# Tuning a nanobody against a coral DED domain-containing protein

The target, from a DED domain-containing protein of *Pocillopora damicornis*: MAQSTPPPNISLPARNTAEFNAFLAKIADQITEEELEEMKFLCDRSQTNNSLPRGKLHAIINPREFLSFLRHHDKICLEDVSYLLWLLRNVGRSELAASVEEQDT

The starting binder, a 113-residue nanobody: EVQLVESGGGVVQPGGSLRLSCVASRISFSGRVVAWYRQTPGNQRDWLATITLDDNLIYADSVKGRFTVSRDNAKNTVYLQMNSLRPEDTALYYCRDRDGNYWGQGTLVTVSS

Backbone model:
């Protein structure tokens, strides 16, 4: 068996759009309400070119919608989840971020 | 092993101020996400404020403008400055290391005339 590592929280990153969306949904299901609010704050504060519409960002109330919003605005994609890793670490989910990183091959 | 110890709670009149402290042992708060919560009897703990890895300060709407979180790495301490206190702020206040999921024992704040 080539794949024997127990995943802490997340399956391998996707190879296509459908798998990527499923991956994001699994991450979203592990984000708490307070972590979502913290991530929204970090997104708003960190943007330098107003690429994320603030009115829409502030209206988001669930983590799945939030990650979909980031994908729609090109903050995360199949090839680059580094922005997601940064958010996870900044809200105290370093173990979740590490599990994503370990499985990103 | 790892202990978080809150202090600074007490009895204060409405409109008053208190500063809570949370001192850590066996871990360094530097580079960690630390948050404050409070709890009234029979209820879940309510999140109040977070100091993030990059020292961003984030507050629940219920305490915005009245509470301020800060970190003093030299003392391995996180503070919660509470101003304009109201009777509904009466609760047991906890700090939490979010990365390690460690909680303190809590410090009691009573706001009453």

The site spans two mostly helical stretches of the target. One carries acidic E34, E35, E37 and E38, followed by F41, L42 and R45. The other runs through R89, N90 and V91 into a loop at G92 and R93. Numbering is sequential along each chain, with no antibody scheme applied.

At the start, the nanobody's CDR2 loop reaches both stretches, V33 in CDR1 rests on target V91 and G92, and R96 and R98 in CDR3 pair with target glutamates. Framework residues Y37 and W47 both meet target E34.

Each step mutates the current lead, the best binder so far. All structures, and all judgments of whether binding rises or falls, are computed rather than measured.

## Step 1: D54E and I58V

Are D to E at position 54 and I to V at position 58 an improvement or a regression? A predicted improvement, and this variant becomes the current lead.

The longer E54 keeps its hydrogen bond to target W86 and now also lies against it. The smaller V58 still covers target E38 and F41. Side-chain hydrogen bonds to target N90 and R45 disappear, while binder L53 gains a backbone hydrogen bond with N90 and binder R98 reaches target E35. A better overall fit may outweigh the losses, but neither mutation can take sole credit.

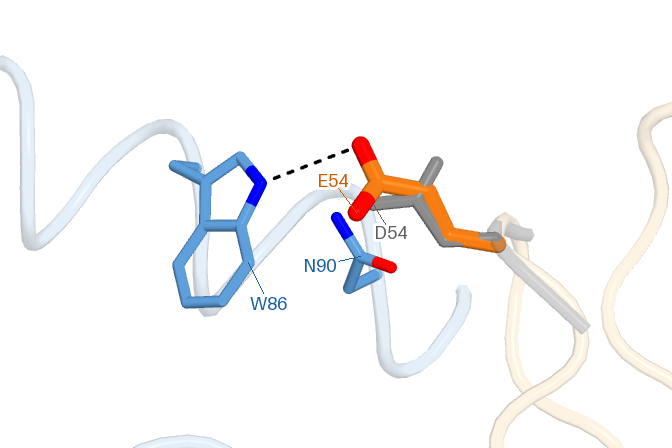
Binder D54E beside target W86 and N90, with the old side chain gray, the new one orange and target residues blue. Throughout, dashed lines are the polar contacts of just the one model drawn; a bond that most other predictions lack is treated as absent in the text.

## Step 2: T52L and L53I

Is binding better, worse or the same with T to L at position 52 and L to I at position 53? Better, by prediction, so both mutations carry forward.

T52 only grazes the target, whereas L52 nestles against its E38, L42 and V91. Position 53 keeps contact with target N90 but leaves R89, and hydrogen bonds from binder positions 53 and 54 vanish. Covering a nonpolar patch with leucine plausibly repays those losses.

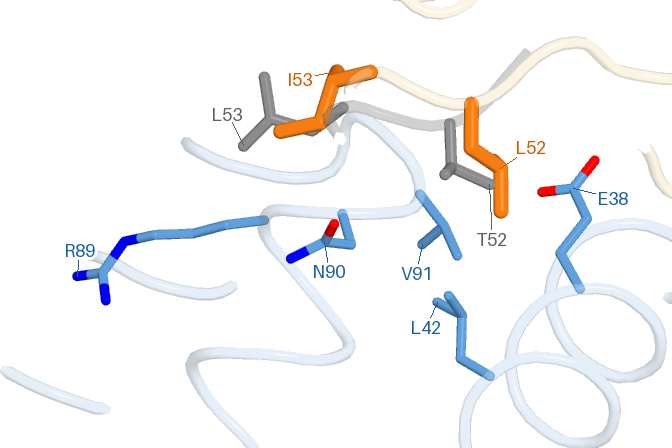
Binder T52L and L53I with target E38, L42, R89, N90 and V91.

## Step 3: S28T and V58I

Would you expect S to T at position 28 and V to I at position 58 to destabilise the complex? Yes, it is predicted to be less stable, and the current lead stays.

Position 28 has no lasting target contact either way, and I58 meets target E38 and F41 just as valine does. The contacts leave this decline unexplained.

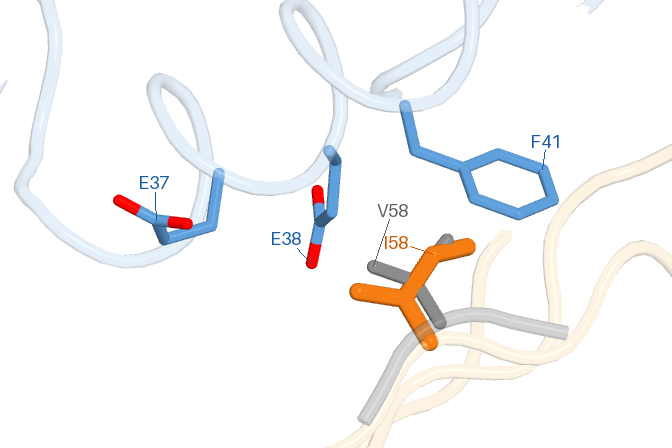
Binder V58I with target E37, E38 and F41.

## Step 4: L57A and V58F

Are L to A at position 57 and V to F at position 58 favourable for binding? Strongly unfavourable, the prediction says, so neither is kept.

In the current lead, L57 skims target F41 while V58 sits against E38 and F41. An aromatic ring may be too large there, though the variant yields no reliable bound structure to inspect.

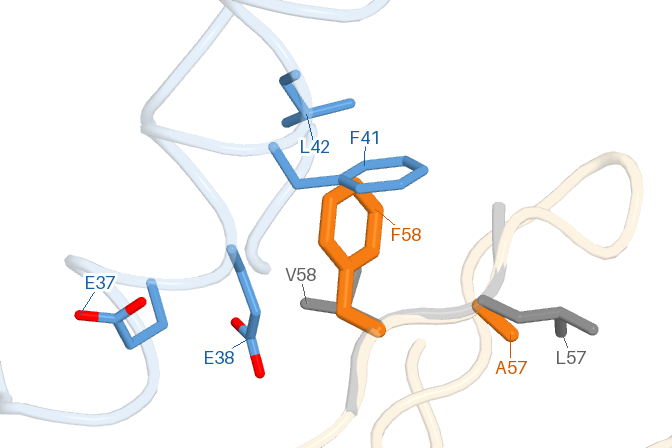
Binder V58F and L57A laid onto the earlier pose, near target E37, E38, F41 and L42.

## Step 5: L52T and L57T

Does L to T at both positions 52 and 57 bring an improvement or a regression? A large predicted regression, and the pair is dropped.

The variant cannot be placed with confidence. Threonine is shorter and more polar than leucine, so it probably sacrifices L52's fit against target E38, L42 and V91. Replacing the barely engaged L57 may add to the cost.

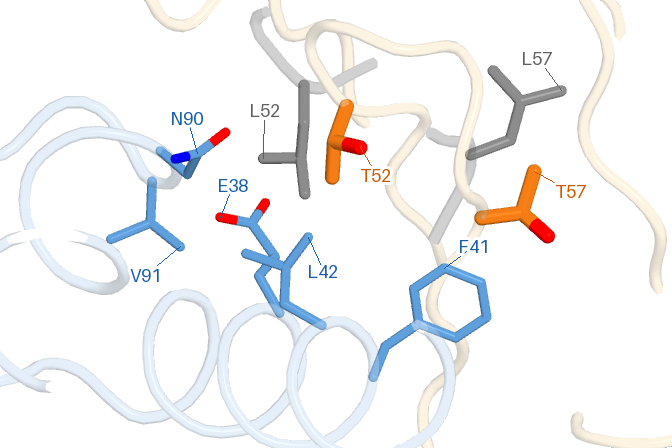
Binder L52T and L57T with target E38, F41, L42, N90 and V91.

## Step 6: V33F, L52Y and I53S

Is binding better or worse with V to F at position 33, L to Y at position 52 and I to S at position 53? Far worse, as computed, and the current lead holds.

Binder V33 and L52 both lean on target V91, with I53 against neighbouring N90. Two new rings could crowd this corner, but their arrangement is unresolved.

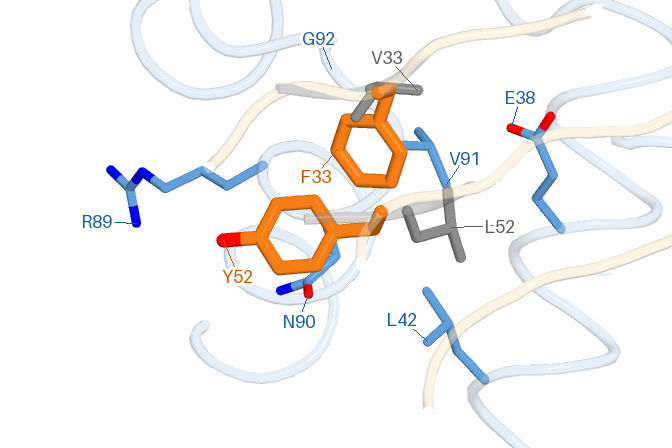
Binder L52Y and V33F laid onto the earlier pose, near target E38, L42, V91 and G92.

## Step 7: L52T and I53S

Would L to T at position 52 and I to S at position 53 destabilise the complex? Yes, lower stability is predicted, so neither carries forward.

T52 loses leucine's contacts with target E38, L42 and V91 and merely brushes N90, while S53 hardly reaches target R89 and N90. Binder E54 settles against N90, apparently too little to compensate for two smaller, polar side chains.

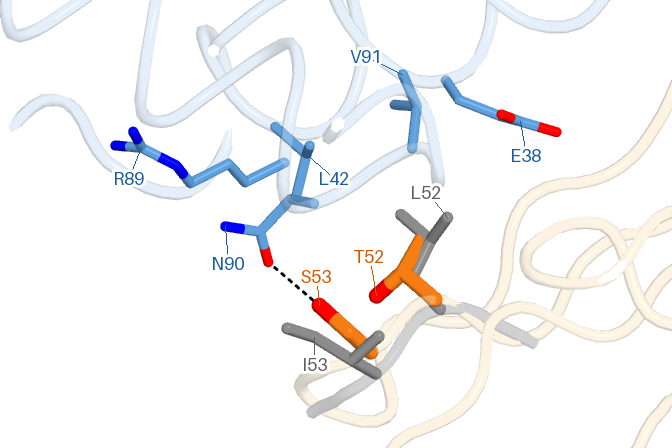
Binder L52T and I53S with target E38, L42, R89, N90 and V91.

## Step 8: V33F and L57I

Are V to F at position 33 and L to I at position 57 favourable or unfavourable? Very unfavourable for predicted binding, and both are discarded.

No dependable pose emerges. Since L57 has only a glancing contact with target F41, the likelier problem is a ring where compact V33 fits against target V91 and G92.

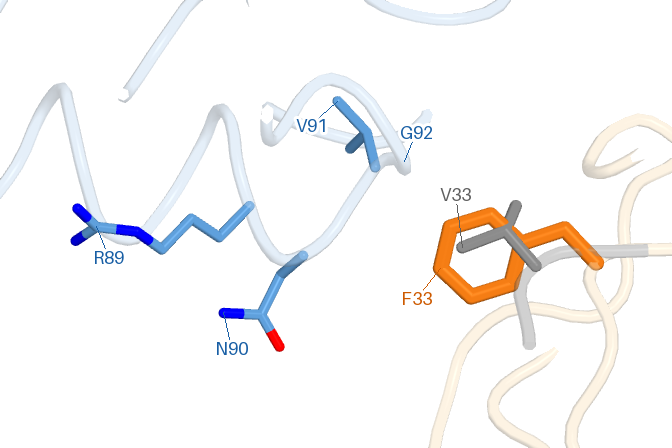
Binder V33F with target R89, N90, V91 and G92.

## Step 9: L52T, V58I and D99N

Do L to T at position 52, V to I at position 58 and D to N at position 99 improve on the current lead? No, a large regression is predicted.

T52 trades leucine's packing for a hydrogen bond to target N90. I58 adds target L42, position 99 stays marginal, and binder R98 gains a salt bridge to target E35. New polar bonds must compete with water, which may be why they fail to replace the buried leucine.

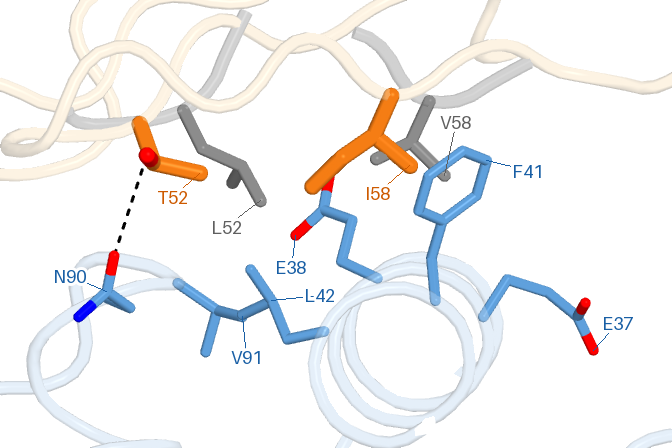
Binder V58I and L52T with target E38, F41, L42, N90 and V91.

## Step 10: V33Y and N56I

Is binding better or worse with V to Y at position 33 and N to I at position 56? Much worse in the prediction, leaving the current lead unchanged.

Y33 retains target V91 and G92 and hydrogen-bonds to the N90 backbone. I56 touches target R45 as well as F41, and binder R98 gains a salt bridge to target E35. Binder I53, however, loses N90. Tyrosine may displace it, but the contacts do not readily explain so large a drop.

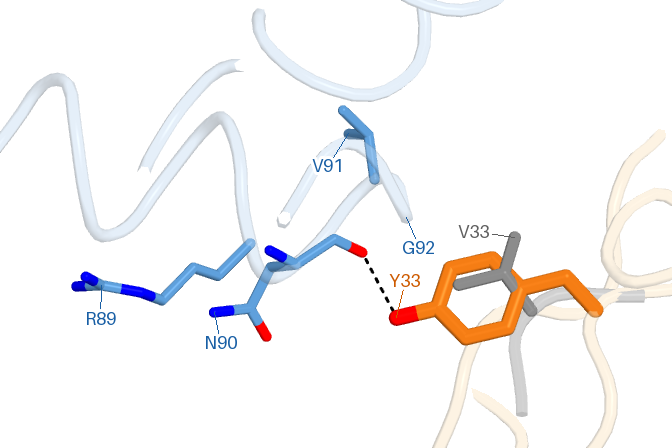
Binder V33Y with target R89, N90, V91 and G92.

## Step 11: S28T, R96H and D99Q

Would you expect S to T at position 28, R to H at position 96 and D to Q at position 99 to destabilise the complex? No, it is predicted to be stabilised, and this variant becomes the current lead.

By now R96 only grazes target E34, so little is lost when H96, like T28, makes no steady contact. Q99 rests more fully on target G92, and binder R98 gains packing and a salt bridge with target E35. Removing a neighbouring negative charge may free R98 to engage the acidic helix, although the mutations' effects cannot be separated.

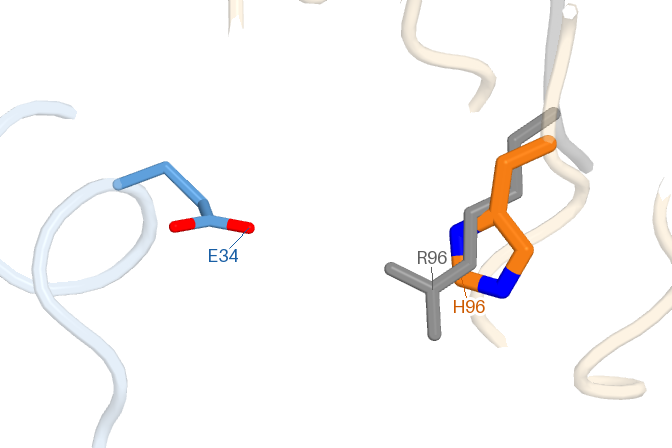
Binder R96H with target E34.

## Step 12: V58F and H96R

Are V to F at position 58 and H to R at position 96 favourable for binding? They are predicted to be highly unfavourable and are not kept.

The binding geometry becomes uncertain. Earlier leads accommodate R96, so suspicion falls on phenylalanine crowding valine's place against target E38 and F41.

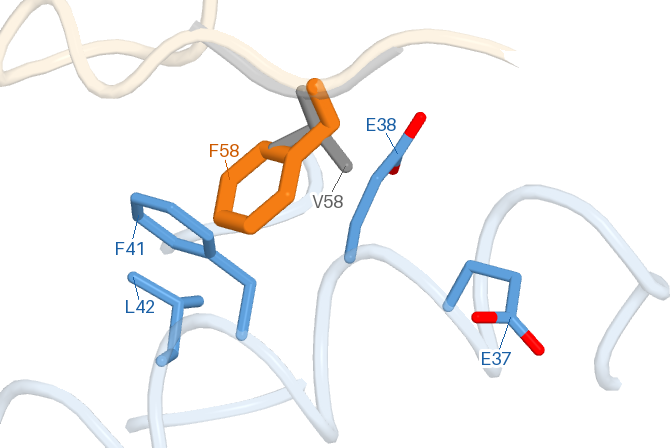
Binder V58F laid onto the earlier pose, near target E37, E38, F41 and L42.

## Step 13: V58Y and R98D

Are V to Y at position 58 and R to D at position 98 an improvement or a regression? A large computed regression, so the current lead remains.

R98 forms salt bridges with target E35 and E38 and a hydrogen bond to the V91 backbone. Aspartate would likely repel those glutamates, while tyrosine adds bulk at 58. There is no trustworthy pose to confirm either idea.

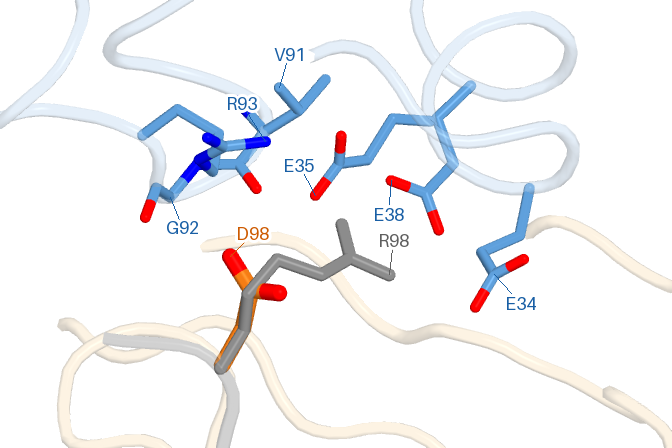
Binder R98D laid onto the earlier pose, near target E34, E35, E38 and V91.

## Step 14: V58D and R98F

Is binding better or worse with V to D at position 58 and R to F at position 98? It is predicted to be far worse, and both are dropped.

With no convincing placement, we can only infer why. F98 cannot form arginine's salt bridges, and D58 would put a negative charge beside target E38.

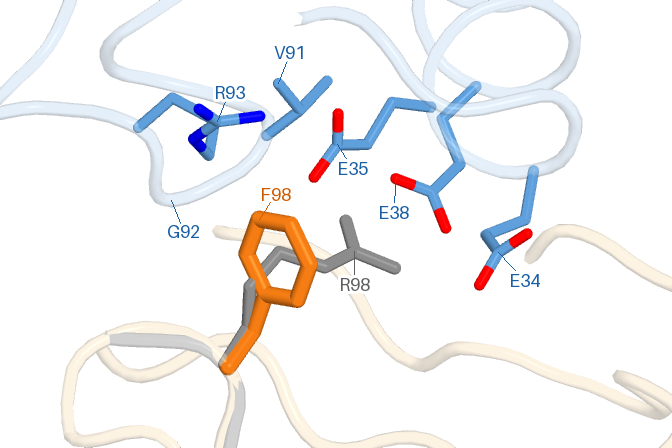
Binder R98F laid onto the earlier pose, near target E34, E35, E38 and V91.

## Step 15: L52R and N56W

Would L to R at position 52 and N to W at position 56 destabilise the complex? Yes, severely by prediction, so neither is adopted.

Arginine would bring charge to leucine's spot against target L42 and V91. Binder N56 currently touches target F41 and hydrogen-bonds to R45, a bond tryptophan is unlikely to preserve. The variant's own contacts are unresolved.

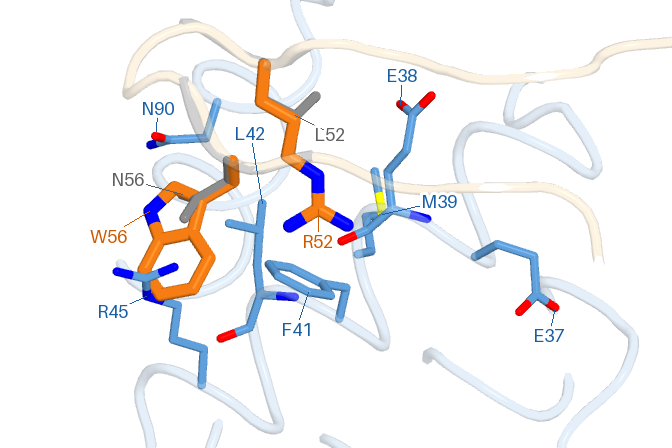
Binder L52R and N56W laid onto the earlier pose, near target E38, F41, L42 and R45.

## Step 16: V33I, L52V and N56Q

Are V to I at position 33, L to V at position 52 and N to Q at position 56 favourable? Strongly unfavourable, as modelled, and the current lead stays.

Each swap preserves chemistry but changes size, and no reliable pose results. The fit against target V91, L42 or R45 may depend closely on side-chain length.

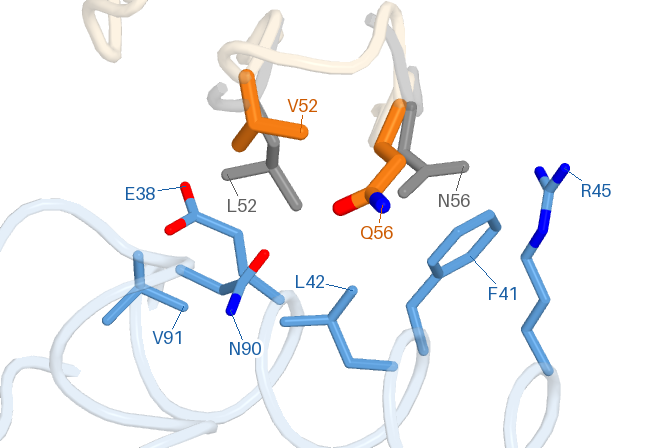
Binder L52V and N56Q laid onto the earlier pose, near target F41, L42, R45 and V91.

## Step 17: I53T and V58F

Do I to T at position 53 and V to F at position 58 bring an improvement or a regression? A large predicted regression, so neither carries forward.

Threonine may weaken I53's contact with target N90. Like every variant with a ring at 58, this one lacks a dependable pose, suggesting limited room beside target E38 and F41.

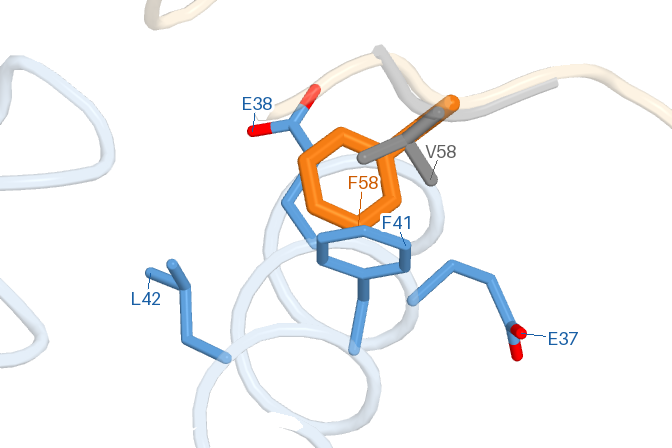
Binder V58F laid onto the earlier pose, near target E37, E38, F41 and L42.

## Step 18: V33W and N56D

Is binding better or worse with V to W at position 33 and N to D at position 56? Far worse, the computation says, and both are set aside.

D56 could in principle pair with target R45, but W33 probably overfills valine's space at target V91 and G92. The structure is too uncertain to tell.

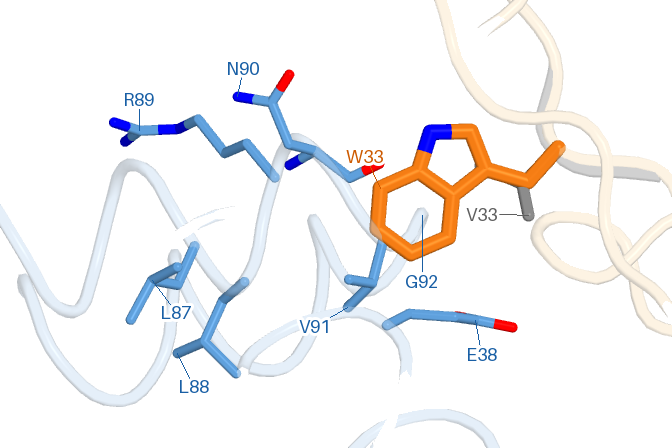
Binder V33W laid onto the earlier pose, near target E38, N90, V91 and G92.

## Step 19: V33R and V58I

Would you expect V to R at position 33 and V to I at position 58 to destabilise the complex? Yes, a large loss of stability is predicted, and the current lead holds.

R33 leaves target V91 and G92 to form a salt bridge with E38 and a hydrogen bond to the N90 backbone. The nanobody shifts: its I58 trades target F41 for E37, its T50 moves from target E38 to E34, and its Y37 loses packing against E34. The new salt bridge seems to come at the expense of the surrounding fit.

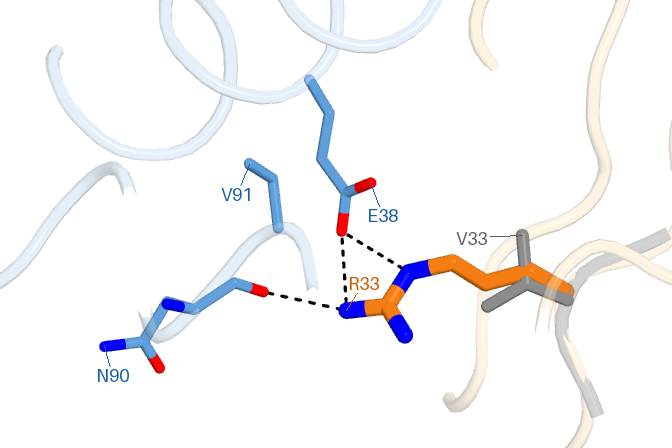
Binder V33R near target E38, N90 and V91, with the old binder laid onto the new pose.

## The resulting design

The best design comes from step 11 and includes the mutations from steps 1 and 2. It is predicted to bind far better than the starting nanobody, with a confidently modelled interface.

Its sequence: EVQLVESGGGVVQPGGSLRLSCVASRITFSGRVVAWYRQTPGNQRDWLATILIEDNLVYADSVKGRFTVSRDNAKNTVYLQMNSLRPEDTALYYCHDRQGNYWGQGTLVTVSS

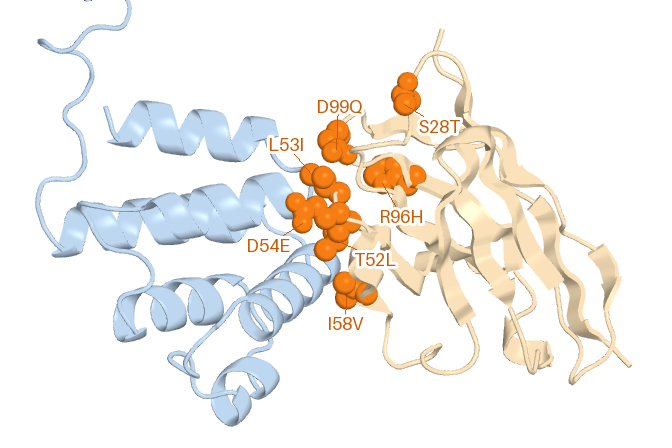
The whole final complex, with the target pale blue, the binder pale orange and side chains that differ from the start as orange spheres.

## What this target wants

The predictions favour closely fitted aliphatic side chains at the centre: binder L52 against target E38, L42 and V91, binder V33 against target V91 and G92, binder V58 against target E38 and F41, and binder I53 against target N90.

Around them, they favour polar partners. Binder R98 pairs with target E35 and E38, while binder Y37, T50 and N56 hydrogen-bond to target E34, E38 and R45, respectively. Binder W47 covers target E34 and E37, and binder Q99 rests on target G92.

Because the mutations come in groups, the warnings are patterns rather than isolated effects. The predictions argue against enlarging binder positions 33 or 58, replacing L52, putting small polar residues at 53, exchanging N56, or removing R98's positive charge. Extra hydrogen bonds and salt bridges do not appear to rescue a design that disturbs the central fit.